Student: A tryptophan shares a strand with a tyrosine at this site on the target, the CBM39 domain of beta-1,3-glucan-binding protein from Plodia interpunctella. What does such a surface want from a 94-residue minibinder?

The target sequence is: YVVPSAKLEAIYPKGLRVSIPDDGFSLFAFHGKLNEEMDGLEAGHWARDITKPKEGRWTFRDRNVKLKLGDKIYFWTYVIKDGLGYRQDNGEWTVTEFVN

The starting binder is: QPPPSPVELWKRRLHVAFSMVAGPGEPGETIHEQLLKKARSIGIEELKKRMKKALEEQFKKVEGEDFSEEEIEKIKKALEEQFEKFIEWIKENL

Predicted complex (target, then binder):
């Protein structure tokens, strides 16, 4: 099973939102760093487990981080599906716009 | 759906911690498959040592939660059982 690609959104005036579509998971974990590449599979500045989907998506939010154009997020994600763990490595995302 | 019990939540967190010990893998591989590959690369004793360290780090996090001593011991026991099952599975598949 291949983990769905994460959708990342920079929120105006501040915040980060990261989500994946639900596909029968029991856990979604997001691990990321701002403007710094990950040193292997480290926990990162964000190390969050989401245990419940909402409106068909598993969503992590940091409502306090202030992002700017050109900021880069390096990350990996993890899901548990049918008691088995799956990981997607080497995630990269750049802030090119903001949403409200 | 009801939220997971504390025991179930921490077992899932240990799953994530073990994925970090396994290191890089191929898309679509399970963590069990990645840990098996790691055991073949560095040896089962070194892998067990690293997984044990990850387990002990989870114990410290559980102890920092607002749980009773009874609940802490219940969670720790469940995590130890999960660790032993992972190790047993890896040894059987080497």
């Amino acid at each position: 099973y291949v983990v769905p690609s994460a959708k990342l959104e920079a929120i105006y005036p501040k915040g980060l939102r990261v989500s994946i579509p639900d596909d029968g998971f029991s856990l979604f974990a997001f691990h990321g760093k701002l403007n710094e590449e990950m040193d292997g599979l480290e926990a990162g500045h964000w190390a969050r487990d989401i245990t419940k989907p909402k409106e068909g998506r598993w969503t992590f939010r940091d409502r306090n981080v202030k992002l700017k154009l050109g900021d880069k997020i390096y990350f990996w994600t993890y899901v548990i599906k049918d008691g088995l763990g799956y990981r997607q490595d080497n995630g990269e995302w750049t802030v090119t716009e903001f949403v409200n | 759906q009801p939220p997971p019990s504390p025991v179930e939540l921490w077992k899932r967190r240990l799953h994530v911690a073990f994925s970090m010990v396994a290191g890089p893998g191929e898309p679509g591989e399970t963590i069990h498959e990645q840990l098996l590959k790691k055991a073949r690369s560095i040896g089962i004793e070194e892998l067990k040592k690293r997984m044990k360290k990850a387990l002990e780090e989870q114990f410290k996090k559980v102890e920092g939660e607002d749980f009773s001593e009874e609940e802490i011991e219940k969670i720790k026991k469940a995590l130890e059982e999960q660790f032993e099952k992972f190790i047993e599975w890896i040894k059987e598949n080497l």

Tutor: Those are target W76 and Y78. All structures and binding changes here are computed by a model, not measured. Each mutant is compared with the template, the best design so far. The starting template has no reliable placement on the target, so its contacts are unknown.

Student: Take V16Y, in the binder's helix 1. Does it undermine the template?

Tutor: Yes, it is predicted to bind more weakly, so valine stays. The larger aromatic side chain leaves the placement unresolved, and there are no dependable contacts to explain the loss.

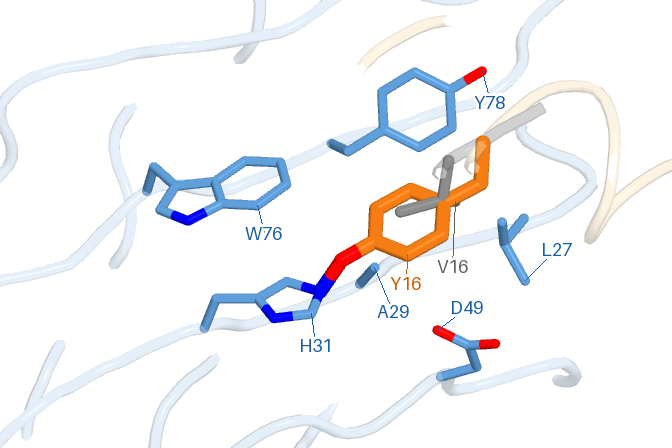
V16Y near target L27, A29, H31, D49, W76 and Y78, with the old side chain gray, the new one orange and target residues blue. The close-ups each come from a single predicted structure, whose polar contacts are dashed; the text goes by what most predictions agree on, which may be fewer bonds.

Student: M20A trims a long, nonpolar side chain on that helix to a methyl group. Is this mutant predicted to bind more strongly?

Tutor: No, it appears weaker, and methionine is kept. Losing hydrophobic surface could be the cause, but neither version docks clearly enough to tell.

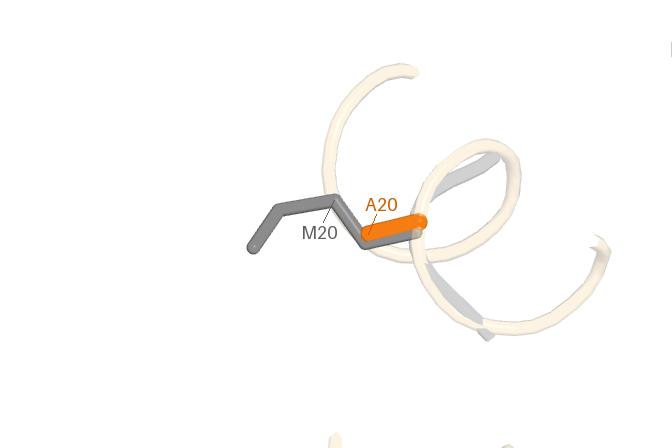
M20A, with the old binder laid onto the new pose and no target residue close enough to draw.

Student: Q34D replaces a neutral amide in binder helix 2 with a shorter acid. Is that an upgrade or a downgrade?

Tutor: A slight predicted upgrade, and it becomes the template. The binder now has a credible pose, in which D34 forms a salt bridge with target R87. That charge pair may help locate the helix.

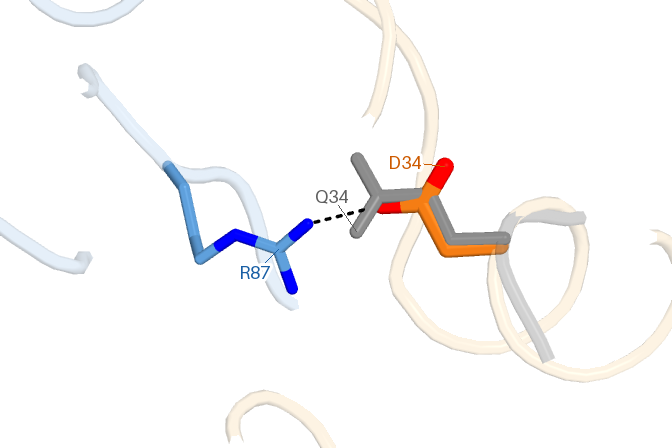
Q34D beside target R87.

Student: In that pose, binder H15 in helix 1 rests against target Y78 and I80, and its backbone hydrogen-bonds to Y78. Does H15N undermine that?

Tutor: Yes, predicted binding falls, and the pose becomes uncertain. Asparagine is also polar, but it probably cannot replace the flat ring against those two side chains.

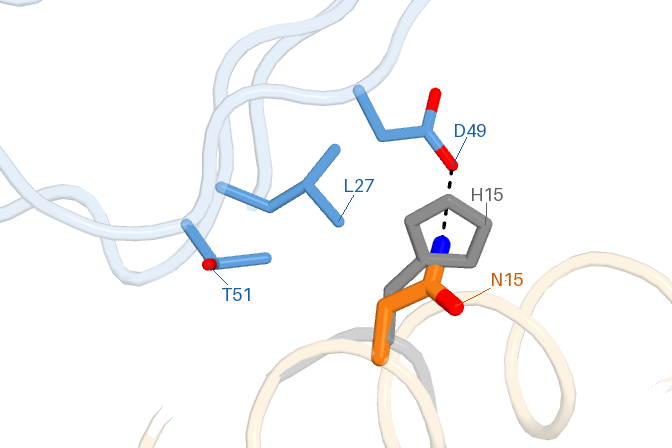
H15N with target L27, D49 and T51, the old binder laid onto the new pose.

Student: H15V offers the same partners a nonpolar side chain. Is stronger binding expected?

Tutor: No, weaker, again without a settled pose. Both a polar and a nonpolar replacement lose, which suggests that histidine's shape and reach matter. H15 stays.

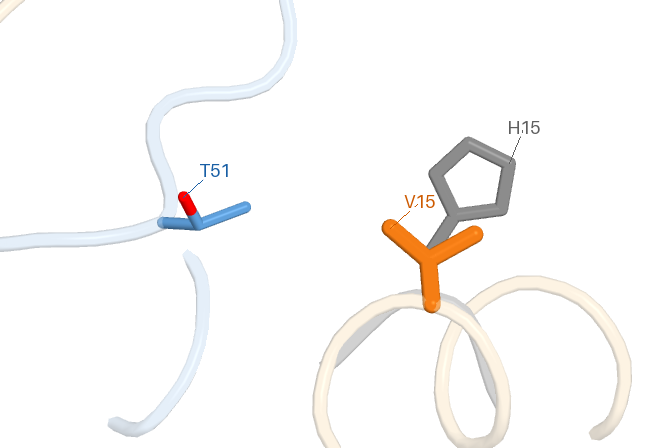
H15V with target T51, the old binder laid onto the new pose.

Student: Binder Q1, at the tip of the opening loop, only grazes target K52 and P53. Is Q1W a step up or down?

Tutor: A slight step down in the prediction, so it is dropped. The model no longer places the binder reliably, which glutamine's faint contacts do little to explain.

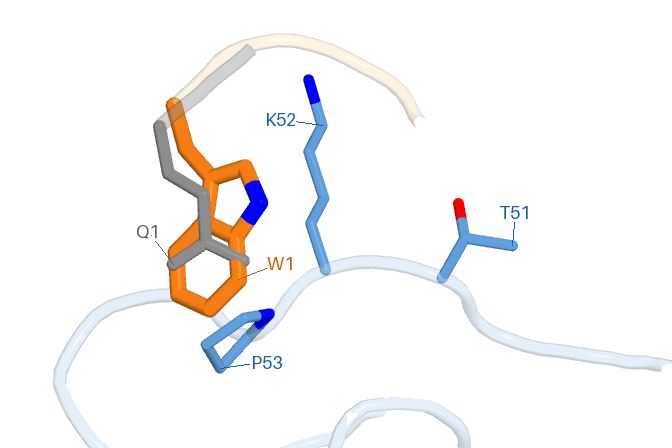
Q1W near target T51, K52 and P53.

Student: Binder Q82, in helix 4, makes no consistent contact with the target. Does Q82M set the template back?

Tutor: Yes, computed binding is weaker and the docking is unclear, so glutamine remains. An effect on the binder's own fold is possible, but the interface offers no explanation.

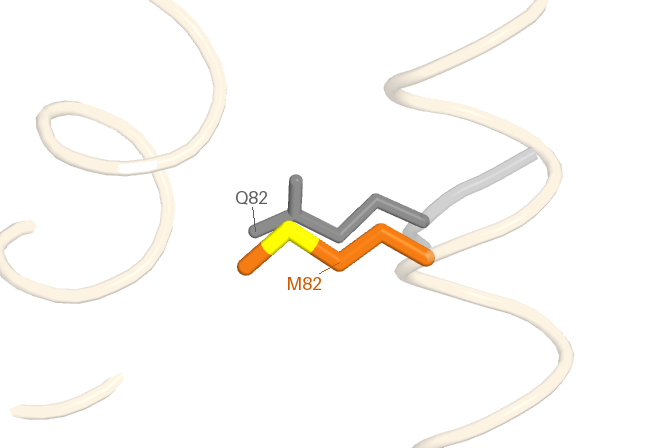
Q82M, with no target residue close enough to draw.

Student: Binder S19, in helix 1, lies against target Y78 and R87, with a hydrogen bond from its backbone to R87. Is S19W predicted to bind more tightly?

Tutor: No, it appears weaker, with no trustworthy pose, and serine stays. Where the backbone comes this close to the target, there may be too little room for an indole ring.

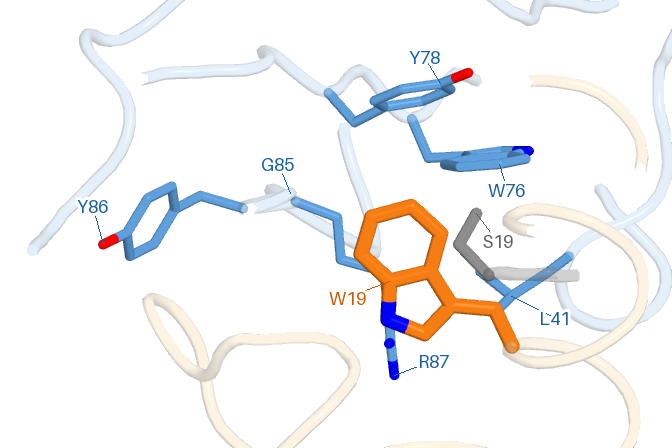
S19W among target L41, W76, Y78, G85, Y86 and R87.

Student: Binder V16 touches target Y78 in this template. Is V16W an upgrade or a downgrade?

Tutor: A predicted downgrade, and the placement is lost. Tyrosine and tryptophan have both fared worse here, so I infer that compact valine fits where a large ring does not. It stays.

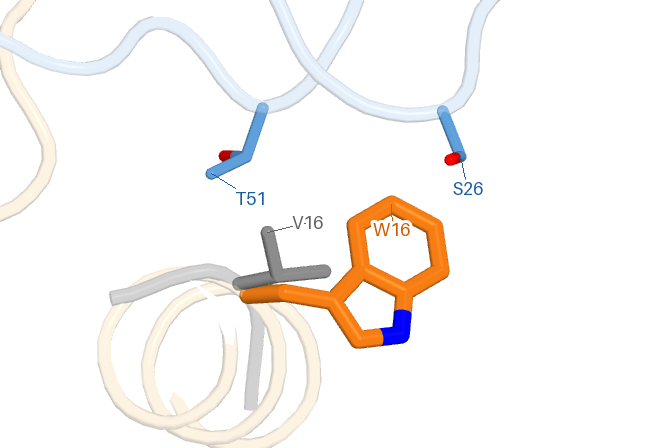
V16W with target S26 and T51, the old binder laid onto the new pose.

Student: D34R reverses the charge of the binder residue that pairs with target R87. Does it undermine what the template does well?

Tutor: No, it builds on it, with a large predicted gain, and becomes the template. R34 forms a salt bridge with target D89 and hydrogen-bonds to the backbone of R87, although it sits near that residue's positive charge. Elsewhere, binder V16 gains contact with target W76, and binder P24 with target G40 and D89. Binder S19 stops packing against R87, and the backbone hydrogen bonds from binder G23 to R87 and from binder G28 to target Y1 disappear.

Student: How can opposite charges both help at one position?

Tutor: The target offers both charges side by side. Aspartate pairs with one, while the longer arginine reaches the other and a backbone carbonyl too. Those bonds, with the shifted packing, plausibly outweigh the repulsion.

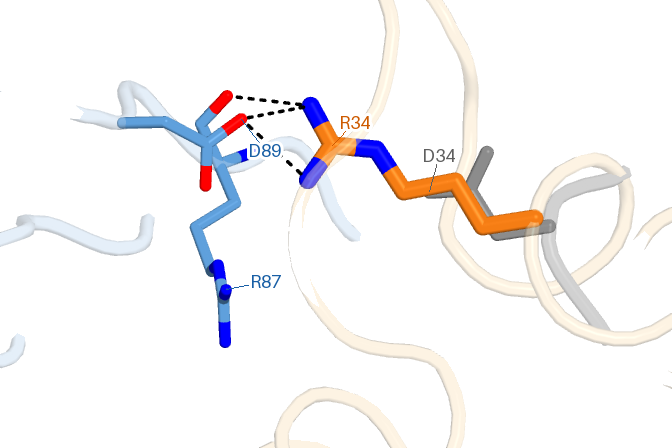
D34R beside target R87 and D89.

Student: Binder S19 still touches target Y78 and keeps its backbone bond to R87. Is S19D expected to strengthen binding?

Tutor: No, it is predicted to be far weaker, with no clear pose, and is discarded. A nearby arginine does not guarantee a salt bridge, and partly burying a carboxylate against Y78 could be costly.

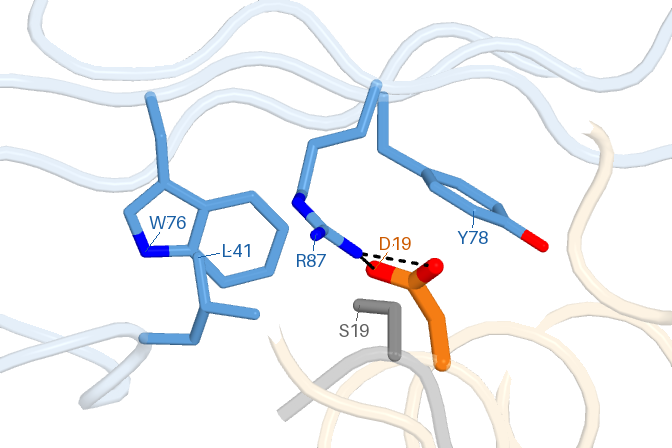
S19D near target L41, W76, Y78 and R87.

Student: Binder R12, in helix 1, hydrogen-bonds to the backbone of target S26 and lies along S26, L27 and I80. Which way does R12L move things?

Tutor: Sharply down in the prediction, and the binder loses its defined position. Leucine is shorter and its side chain cannot donate a hydrogen bond, so arginine's reach and polar tip probably both count. R12 stays.

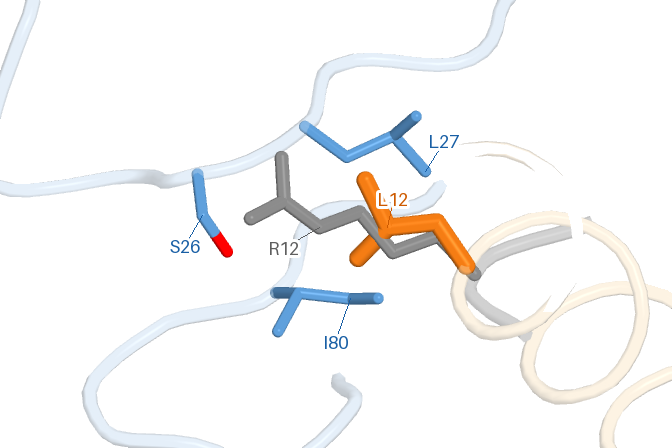
R12L beside target S26, L27 and I80.

Student: S19Y keeps a hydroxyl at the binder position next to target Y78 and R87, but mounts it on a ring. Does that undercut the template?

Tutor: Yes, modelled binding is far weaker and no convincing pose emerges. Tryptophan, aspartate and tyrosine are all larger than serine, so limited space is the simplest shared explanation. Serine is retained.

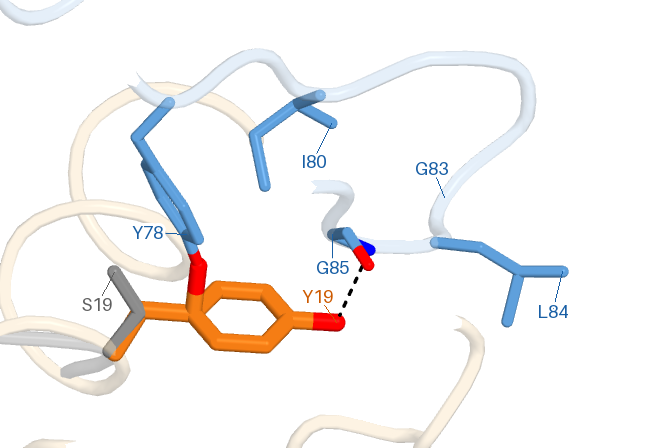
S19Y with target Y78, I80, G83, L84 and G85, the old binder laid onto the new pose.

Student: Binder G28, in a loop, just brushes target Y1, V2 and Y86. Is G28I predicted to bind more strongly?

Tutor: No, it appears comparable, so the template keeps glycine. I28 settles against Y1, binder P27 meets V2, and binder S19 gains a hydrogen bond to target R87. These additions bring no net benefit, perhaps because the loop pays for losing glycine's freedom.

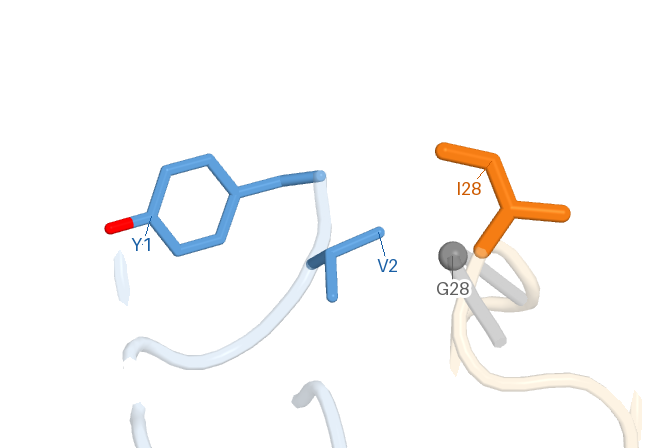
G28I near target Y1 and V2.

Student: Binder P4, in the opening loop, leans on target T51. Is P4A an upgrade or a downgrade?

Tutor: A computed downgrade, so it is not kept. Alanine has no lasting target contact, although binder L9 now reaches T51 and binder S19 adds a hydrogen bond to target R87. Losing the direct contact at position 4 may be the cost.

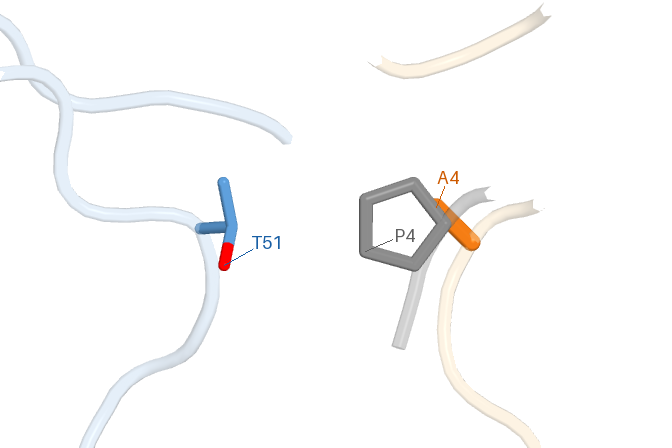
P4A near target T51.

Student: And P4N, putting an amide in place of that ring beside T51? Does it undermine the template?

Tutor: No, it keeps pace in the prediction, though proline stays. N4 lightly touches target T51 and K52, binder L9 meets T51, and binder G28 regains its backbone bond with target Y1. Proline's rigidity thus seems dispensable, and these small contacts may compensate where alanine's do not.

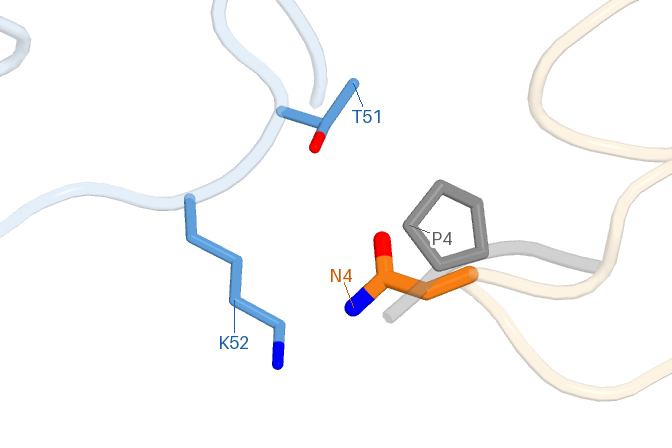
P4N near target T51 and K52.

Student: Binder I31, in helix 2, presses against target Y78 and G85 and shares a backbone-to-backbone hydrogen bond with G85. Is I31L predicted to bind more strongly?

Tutor: Yes, it appears stronger, and it becomes the template. L31 keeps the backbone bond but loses that packing, so its contacts do not explain the gain. Leucine branches farther from the backbone and generally suits helices better, which may contribute.

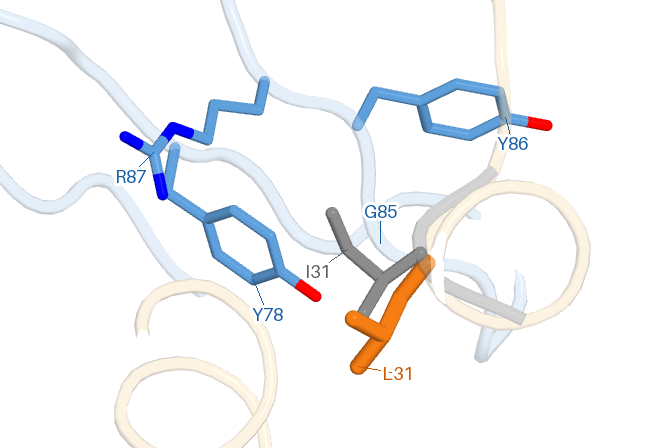
I31L among target Y78, G85, Y86 and R87.

Student: Which design is best overall?

Tutor: The one carrying I31L and Q34R, the latter reached by way of aspartate. It is predicted to bind far better than the start, with moderate confidence in the modelled interface.

Its sequence is: QPPPSPVELWKRRLHVAFSMVAGPGEPGETLHERLLKKARSIGIEELKKRMKKALEEQFKKVEGEDFSEEEIEKIKKALEEQFEKFIEWIKENL

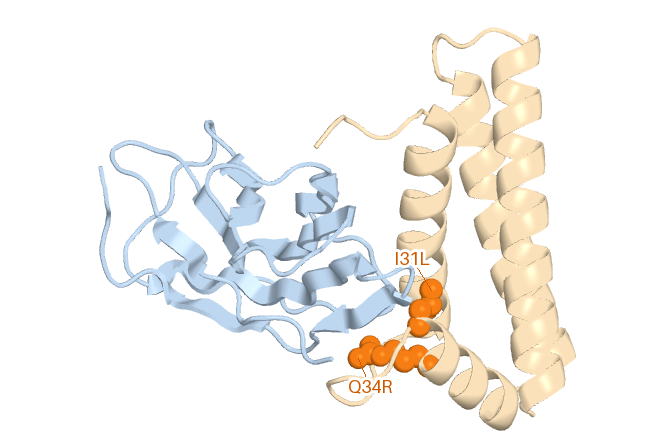
The final complex, with the target pale blue, the binder pale orange and the side chains that differ from the start as orange spheres.

Student: So what does this target want from a binder?

Tutor: The predictions favor a helix laid closely across the strand bearing target W76, Y78 and I80. On that helix, they favor arginine at 12 to reach the backbone of target S26, and histidine at 15, which in the final design hydrogen-bonds to Y78 and rests on Y78 and I80. Position 16 suits a compact valine against target A29, H31, W76 and Y78, position 19 a small serine beside target Y78 and R87, and position 20 a long methionine against target A43 and W76.

In helix 2, they favor leucine at 31, its backbone bonded to target G85, and above all arginine at 34, linking target D89 with the backbone of R87. Binder R13 also pairs with target D49, and binder P24, G25 and T30 add loop contacts, but no mutant tests their worth.

The predictions argue against large aromatics at 16 or 19, an acid at 19, and shorter side chains at 12, 15 or 20. The mutations at binder loop positions 1, 4 and 28 break even at best, so extra contact at the edges is not by itself a reason to expect stronger binding.